# Mutating an antibody Fv against a Pseudomonas monteilii DUF2384 domain-containing protein

Target sequence: MDHSERVWLLAEQVLGDKVKAAIWLSLPRADFDGCSAAEILGERNGCQRVIELLERLLNEHAGCTALAKATALH

Starting Fv, numbered sequentially along each chain: VH: QVQLQQSGAELVKPGASVKISCKASGYTFTFYYMNWVKQRPGKGLEWIGQIHPGIGLVNYNGKFKGKATLTADKSSSTAYMQFSSLTSEDSAVYFCARTGGGGGPGLGYWGQGTTLTVSS VL: DIQMTQTTSSLSASLGDRVSISCRASQDISKYLNWYQQKPDGTVKLLIHYASNLASGVPSRFSGSGFGTDYSLTITNLEQEDIATYFCQQRGGIVWTFGAGTKLEIK

The two are predicted to dock like this:
């Protein structure tokens, strides 16, 4: 799987659909010094930086969901 | 050395269509957005839109949506902008420009411009 | 769309002067703002990205500042080669917009 395809697939998974993934990839980010995620894909380690960000977001959503379920049982 | 070479000047009649090309060299074409910018005399710069050849993402200025169509040919490293239903208001110089040439998110590399004249 | 206003359309100054060019956005753009120089022959050059970062190869007499809706480009020690039109450009959203430009003349 090439890096661009992996980025795209992960963004869809995290954001929920292709339209939301496209918007997320296009918006500028302060942590990319004003670049969007799509704009840094060609930089050395750019794809890796985007993948790591998306994986962090996925894990935070999973953690929040797990906590919300635990809280509801009490 | 990054170079953006645009196709030559166009003289067309109202209602026609035109396709302007931007041939890229000196970098990996699929890694960067290609942008298109319009400049009419006395009107300054207008951003038309951008295409990312590697991921296929296209963003338009709403003013040009339905008027301009952006495409890219990876095998020739060439970006294209096609206009339809031309009017005299489309007479302008059109630039292609690549992101990233200044160490950041701006338009750091520019083509030489293509003059489009729409005349009855 | 986010509107960009450069209130001053033209500006005259002397060699060696310091000038500032203002740019205002219609909403907060969080420093997602670039500055460009267009020479009289039509060539365009990126000067500043992300409000204040100097682009590669740009002389240090150019600087940018601002936050929120208000931004400026400052040129010190004006030189003859600085005769140009200066455009701000925002990228706070997906659609980019330019200011109308400020033409700098050296008297």
């Amino acid at each position: 799987m090439d890096h661009s395809e992996r980025v795209w697939l992960l963004a869809e998974q995290v954001l929920g659909d292709k339209v939301k993934a496209a918007i997320w990839l296009s918006l500028p980010r302060a942590d990319f010094d004003g670049c969007s995620a799509a704009e840094i894909l060609g930089e050395r380690n750019g794809c890796q930086r985007v993948i790591e960000l998306l994986e962090r977001l996925l894990n935070e959503h999973a953690g929040c969901t797990a906590l919300a379920k635990a809280t509801a049982l009490h | 050395q990054v170079q953006l070479q645009q196709s030559g000047a166009e003289l067309v009649k109202p209602g026609a269509s035109v396709k302007i090309s931007c041939k890229a060299s000196g970098y990996t074409f699929t890694f960067y957005y290609m942008n298109w910018v319009k400049q009419r005399p006395g009107k300054g710069l207008e951003w038309i839109g951008q295409i990312h050849p590697g991921i296929g993402l296209v963003n338009y200025n709403g003013k040009f949506k339905g008027k301009a169509t952006l495409t890219a040919d990876k095998s020739s490293s060439t970006a294209y902008m096609q206009f339809s239903s031309l009017t005299s208001e489309d007479s302008a110089v059109y630039f292609c420009a690549r992101t990233g040439g200044g160490g950041g998110p701006g338009l750091g590399y520019w083509g030489q411009g293509t003059t489009l004249t729409v005349s009855s | 769309d986010i509107q960009m206003t450069q209130t001053t359309s033209s500006l005259s100054a002397s060699l060696g002067d310091r000038v500032s060019i203002s740019c205002r956005a219609s909403q907060d753009i969080s420093k997602y703002l670039n500055w460009y120089q267009q020479k009289p022959d039509g060539t365009v050059k990126l000067l500043i990205h992300y409000a204040s970062n100097l682009a590669s190869g740009v002389p240090s007499r150019f600087s940018g500042s601002g936050f929120g809706t208000d931004y400026s480009l400052t040129i010190t020690n004006l030189e003859q080669e600085d005769i140009a039109t200066y455009f701000c450009q925002q990228r706070g959203g997906i659609v980019w917009t330019f200011g109308a430009g400020t033409k700098l003349e050296i008297k």

All structures and binding effects described here are computer predictions, not measurements.

## Step 1: heavy His52Phe/Thr99His

Heavy His52 rests against target Ala38 and hydrogen-bonds to its backbone, while heavy Thr99 grazes target Glu39. Mutating both is predicted to diminish binding sharply. No reliable binding pose emerges. Phenylalanine cannot make histidine's hydrogen bond, which may contribute, and the starting Fv remains the working design.

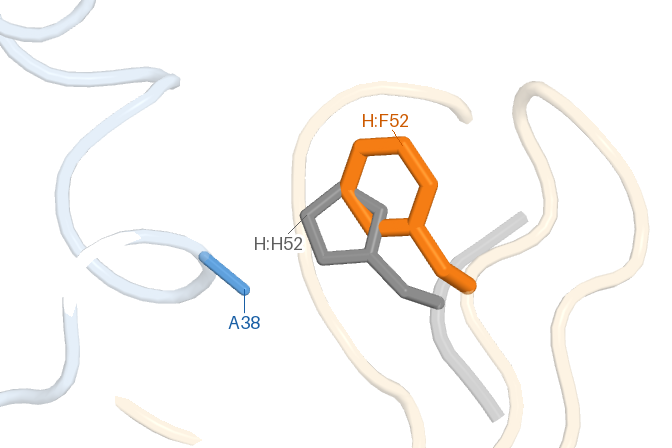
Heavy His52Phe overlaid on the earlier pose near target Ala38, with the old side chain gray, the new one orange and the target blue. The close-ups each come from a single predicted structure, whose polar contacts are dashed; the text goes by what most predictions agree on, which may be fewer bonds.

## Step 2: heavy Thr99His/Gly102Arg, light Tyr32Phe

Heavy Thr99 grazes target Glu39, and heavy Gly102 has no lasting contact. Light Tyr32 lies against target Pro28, Arg29 and Gly34, hydrogen-bonding to the Ala30 backbone. The trio is predicted to boost binding and becomes the working design.

Light Phe32 packs against all of those loop residues, and light Tyr50 and Arg91 gain target Ala30 and Pro28, respectively. Heavy His99 settles against target Glu39, heavy Arg102 stays free, and heavy His52 leaves target Ala38. Closer packing may explain the gain, though no mutation is isolated. Since His99 is tolerated here, Phe52 is the likelier culprit in step 1.

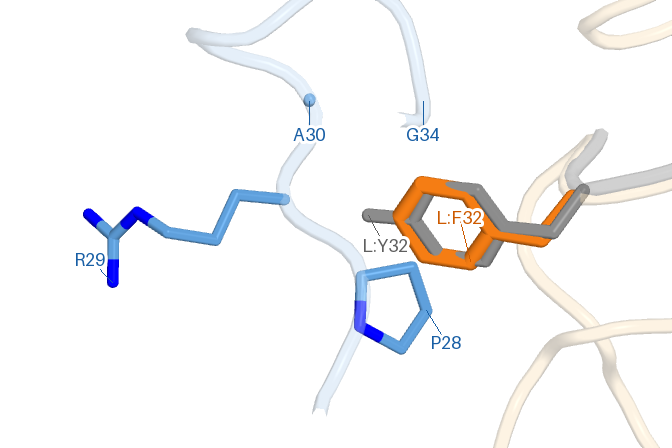
Light Tyr32Phe beside target Pro28, Arg29, Ala30 and Gly34.

## Step 3: heavy His52Tyr, light Arg91Tyr

Heavy His52 now lacks a stable contact, while light Arg91 touches target Pro28 and forms a salt bridge with Glu39. A large drop in predicted binding follows, and the pair is discarded.

The Fv shifts. Heavy Tyr52 reaches target Ser4 and Trp8, and light Tyr91 meets Pro28 and Gly34. These contacts, hydrogen bonds included, apparently cannot offset the lost salt bridge or the altered fit.

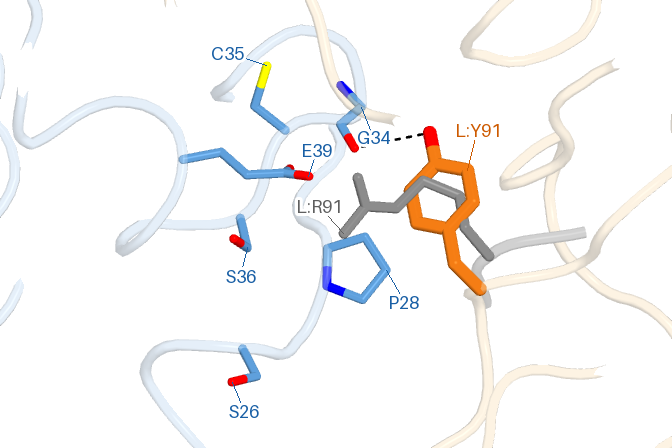
Light Arg91Tyr near target Pro28, Gly34 and Glu39.

## Step 4: heavy His99Glu, light Ile94Tyr

Heavy His99 leans on target Glu39, and light Ile94 on target Ile23. These mutations are predicted to diminish binding, so neither is kept.

Light Tyr94 retains target Ile23 and adds Leu27 and His74, but heavy Glu99 places a negative charge beside target Glu39. Repulsion plausibly outweighs the extra packing.

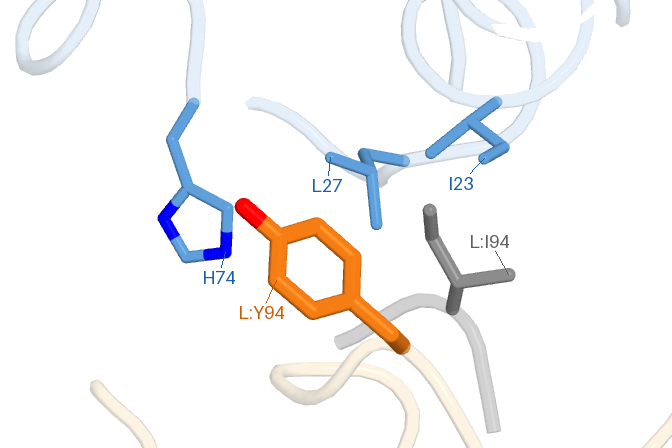
Light Ile94Tyr near target Ile23, Leu27 and His74, with the old binder overlaid on the new pose.

## Step 5: heavy Gln50Arg, light Phe32Tyr

Heavy Gln50 has no regular partner, while light Phe32 covers target Pro28, Arg29, Ala30 and Gly34. Predicted binding diminishes, and the working design stands.

Heavy Arg50 merely brushes target Ser26. Light Tyr32 keeps only Pro28 and Gly34, and light Tyr50 loses its hold on the same loop. Phenylalanine may seat better without a hydroxyl to accommodate, although the arginine could also be responsible.

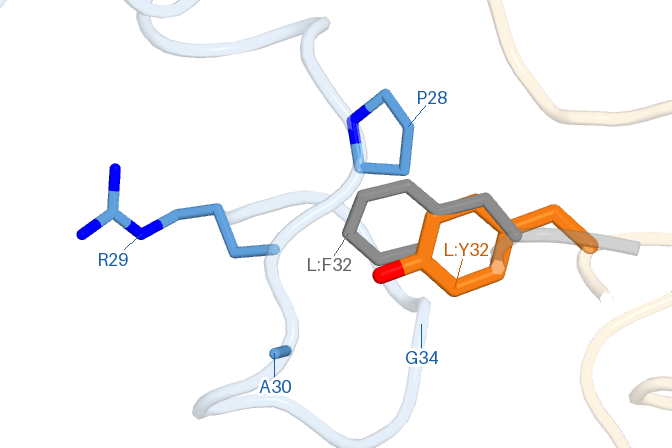
Light Phe32Tyr beside target Pro28, Arg29, Ala30 and Gly34.

## Step 6: heavy Tyr33Leu, light Gly92Ala

Heavy Tyr33 sits against target Ala38, and light Gly92 skims target Leu27 and Pro28. The pair is predicted to leave binding essentially unchanged and is not adopted.

Heavy Leu33 keeps target Ala38 and adds Trp8, suggesting that an aromatic ring is dispensable here. Light Ala92 stays marginal. Elsewhere, heavy Lys74 gains a salt bridge to target Glu5, while light Tyr50 loses target Ala30.

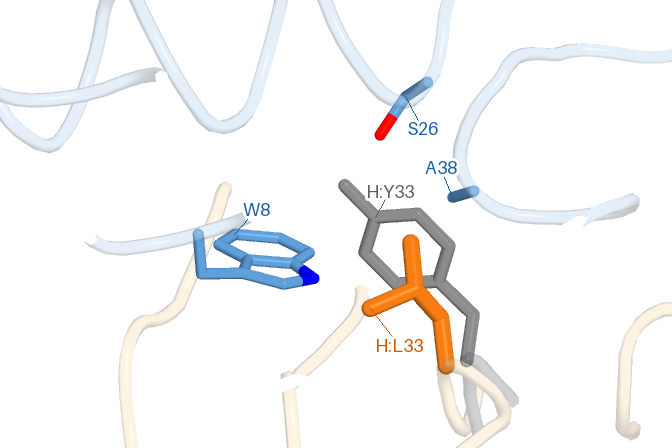
Heavy Tyr33Leu near target Trp8, Ser26 and Ala38, with the old binder overlaid on the new pose.

## Step 7: heavy Leu57Glu, light Phe32Leu

Heavy Leu57 contacts target Ala22, and light Phe32 spans the target loop at Pro28, Arg29, Ala30 and Gly34. Together the mutations are predicted to diminish binding severely and are dropped.

The complex has no dependable pose. Placing a carboxylate against a nonpolar patch and removing a flat ring from the loop could each be costly.

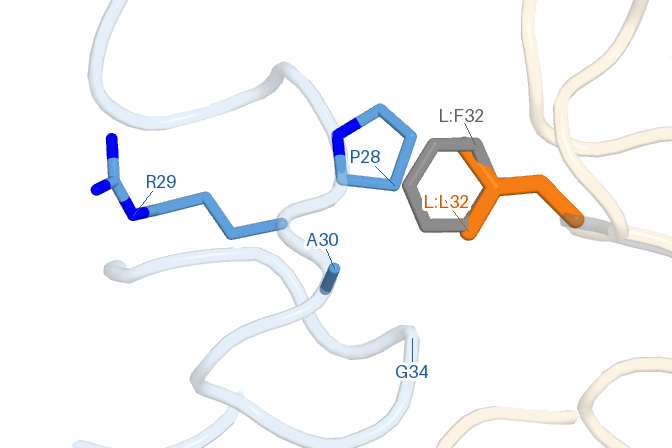
Light Phe32Leu overlaid on the earlier pose beside target Pro28, Arg29, Ala30 and Gly34.

## Step 8: heavy Arg102Thr, light Arg91Lys

Heavy Arg102 has no persistent contact, while light Arg91 touches target Pro28 and pairs with Glu39. Predicted binding holds about level, and the working design keeps both arginines.

Heavy Thr102 is also unengaged. Light Lys91 gives up Pro28 but preserves the salt bridge. Alongside step 3, this suggests that positive charge is what counts at light 91.

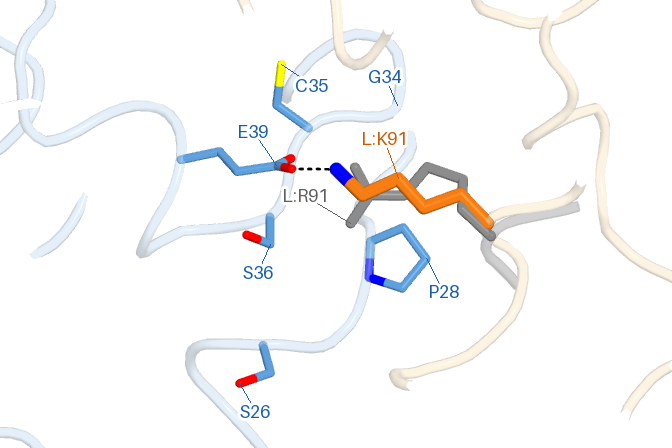
Light Arg91Lys near target Pro28, Gly34 and Glu39.

## Step 9: heavy Gly101His, light Tyr50Lys/Ile94Thr

Heavy Gly101 makes no consistent contact. Light Tyr50 lies along target Ala30, Asp33 and Gly34, and light Ile94 meets target Ile23. This combination is predicted to diminish binding greatly and is set aside.

No credible pose remains to inspect. Lysine might seem a natural partner for target Asp33, but it lacks tyrosine's broad face, and threonine offers less nonpolar surface than isoleucine. Any of the mutations could contribute.

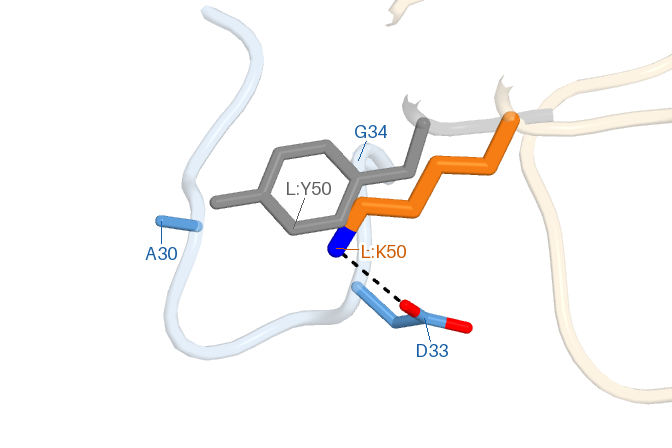
Light Tyr50Lys near target Ala30, Asp33 and Gly34.

## Step 10: heavy Pro105Ile, light Tyr50Val

Heavy Pro105 rests on target Cys35, next to where light Tyr50 covers Ala30, Asp33 and Gly34. Predicted binding falls steeply, so both original residues stay.

The pose moves, heavy Ile105 disengages, and light Val50 hardly reaches target Asp33. Light Phe32 and Arg91 also lose loop contacts. Valine is probably too short, and proline's rigidity may help shape the heavy CDR3 loop.

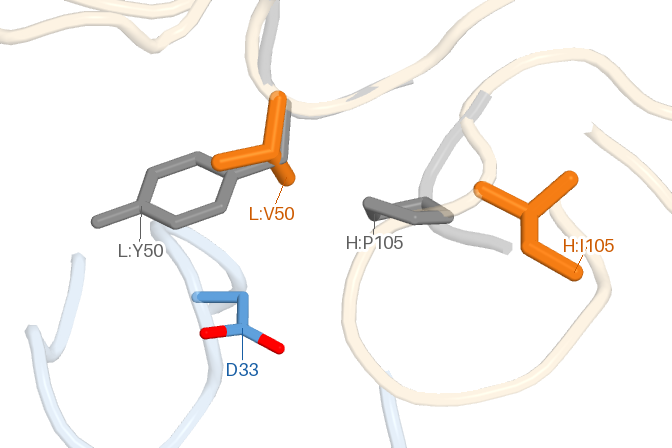
Heavy Pro105Ile and light Tyr50Val with target Asp33, the old binder overlaid on the new pose.

## Step 11: heavy Gly108Ala, light Gly92Ala

Heavy Gly108 has no steady partner, and light Gly92 skims target Leu27 and Pro28. The alanines are predicted to boost binding and enter the working design.

Neither adds a direct contact, but heavy Tyr32 and the backbone of heavy Arg102 now hydrogen-bond to target Glu43. Alanine restricts the backbone more than glycine, so steadier loops are a possible cause. Light Ala92 brought no net gain in step 6, which hints at a role for heavy Ala108 without isolating it.

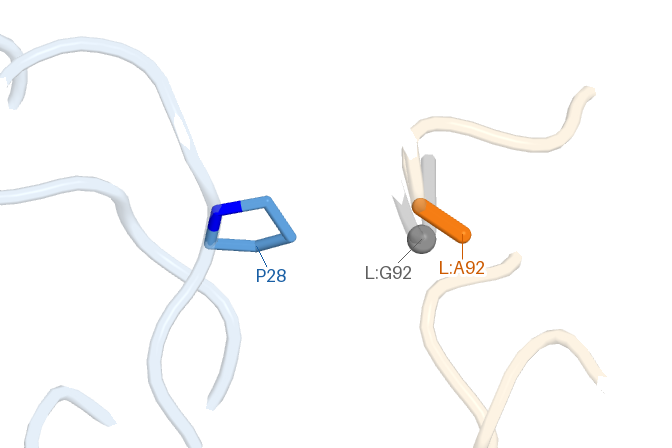
Light Gly92Ala beside target Pro28.

## Step 12: heavy Phe31Tyr/Asn59Tyr, light Phe32Pro

Heavy Phe31 packs against target Gly42, heavy Asn59 hydrogen-bonds to target Ser26, and light Phe32 covers target Pro28, Arg29 and Gly34. The set is predicted to diminish binding drastically and is not retained.

No trustworthy pose forms. Proline removes the aromatic face and constrains the backbone, while heavy Tyr59 may be too long for asparagine's hydrogen bond. Their effects cannot be separated from that of heavy Tyr31.

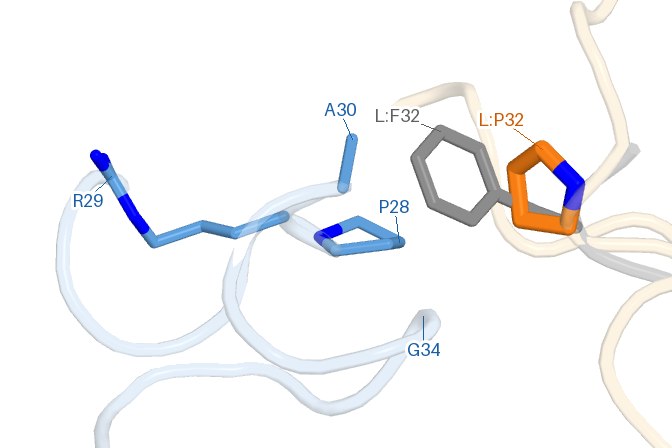
Light Phe32Pro near target Pro28, Arg29, Ala30 and Gly34.

## Step 13: light Ala92Leu/Ile94Gly

Light Ala92 brushes target Leu27 and Pro28, while light Ile94 now rests on Ser26 and Leu27. Here predicted binding diminishes greatly, leaving the working design unchanged.

Light Gly94 loses contact, and light Leu92 only grazes target Pro28. As the Fv shifts, heavy His52 and Asn59 lose hydrogen bonds to the target Ala38 backbone and Ser26, respectively. Removing a hydrophobic support, perhaps with crowding at light 92, seems to unsettle both chains.

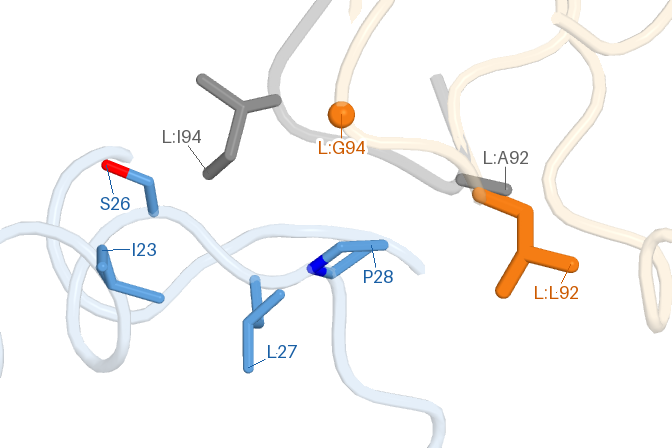
Light Ala92Leu/Ile94Gly near target Ile23, Ser26, Leu27 and Pro28.

## Step 14: heavy Tyr32Phe/Tyr33Leu

Heavy Tyr32 hydrogen-bonds to target Glu43, and heavy Tyr33 lies against Ala38 and Glu39. The pair is predicted to boost binding and is carried forward.

Heavy Phe32 has no stable contact, while heavy Leu33 keeps its predecessor's partners. Heavy Leu57 gains target Leu25 and light Ile94 gains Ile23, although heavy His52 loses its hydrogen bond and some other packing goes. Better hydrophobic seating is possible, but the contacts do not clearly explain the gain.

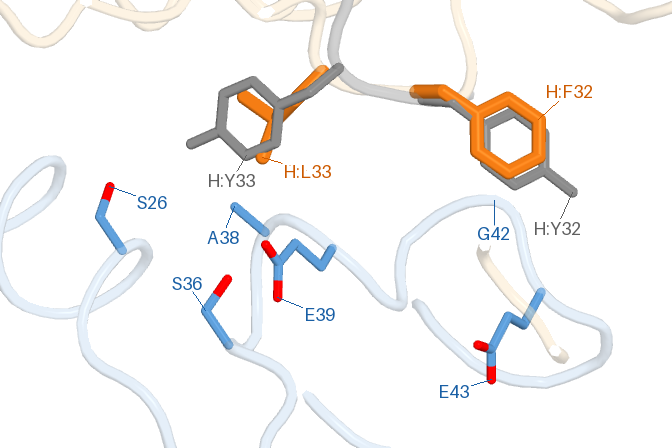
Heavy Tyr32Phe/Tyr33Leu near target Ala38, Glu39, Gly42 and Glu43.

## Step 15: heavy Leu57Lys, light Ala92Ile

Heavy Leu57 nestles against target Trp8, Ala22 and Leu25, and light Ala92 lightly touches target Leu27 and Pro28. These mutations are predicted to diminish binding sharply and are left out.

Heavy Lys57 keeps target Trp8 and forms a salt bridge with Glu12, but abandons Ala22 and Leu25. Light Ile92 gains nothing, and light Phe32 loses target Ala30. As in step 7, charge seems ill suited to heavy 57, though bulk at light 92 may also hurt.

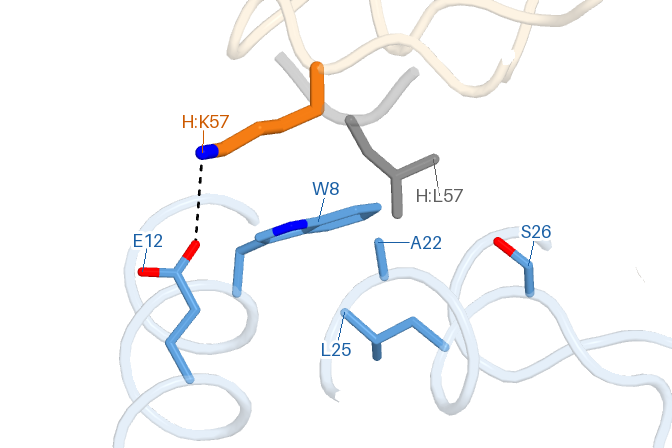
Heavy Leu57Lys among target Trp8, Glu12, Ala22 and Leu25.

## The resulting design

The best design comes from step 14 and carries heavy Tyr32Phe/Tyr33Leu/Thr99His/Gly102Arg/Gly108Ala and light Tyr32Phe/Gly92Ala. It is predicted to bind far better than the starting Fv, with a confidently modelled interface.

Final sequence: VH: QVQLQQSGAELVKPGASVKISCKASGYTFTFFLMNWVKQRPGKGLEWIGQIHPGIGLVNYNGKFKGKATLTADKSSSTAYMQFSSLTSEDSAVYFCARHGGRGGPGLAYWGQGTTLTVSS VL: DIQMTQTTSSLSASLGDRVSISCRASQDISKFLNWYQQKPDGTVKLLIHYASNLASGVPSRFSGSGFGTDYSLTITNLEQEDIATYFCQQRAGIVWTFGAGTKLEIK

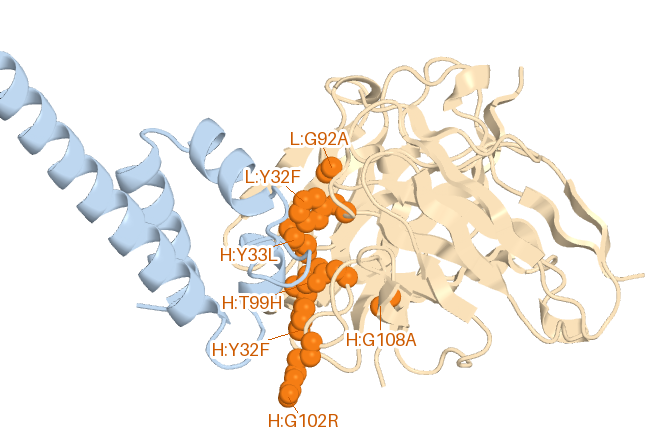
The final complex, with the target pale blue, the Fv pale orange and mutated side chains as orange spheres.

## What the target wants from a binder

The predictions favor aromatic faces on the target loop from Pro28 to Gly34, supplied by light Phe32 and Tyr50, with heavy Pro105 beside Gly34 and Cys35. Target Glu39 suits a positive arginine or lysine at light 91, with heavy His99 and Leu33 packed alongside.

Hydrophobic side chains are favored at heavy 57, against target Trp8, Ala22 and Leu25, and at light 94, against Ile23. Heavy Ile55 and Phe31 extend the packing to target Trp8 and Gly42, respectively. Heavy Gln50 and Asn59 hydrogen-bond to target Ser26, and the heavy Arg102 backbone to Glu43. Alanine suits heavy 108 and light 92.

Because the mutations came in groups, the cautions are inferences. The predictions disfavor negative charge near target Glu39, either charge at heavy 57, phenylalanine or tyrosine at heavy 52, bulk at light 92, shrinking light 94, and removing the rings at light 32 and 50.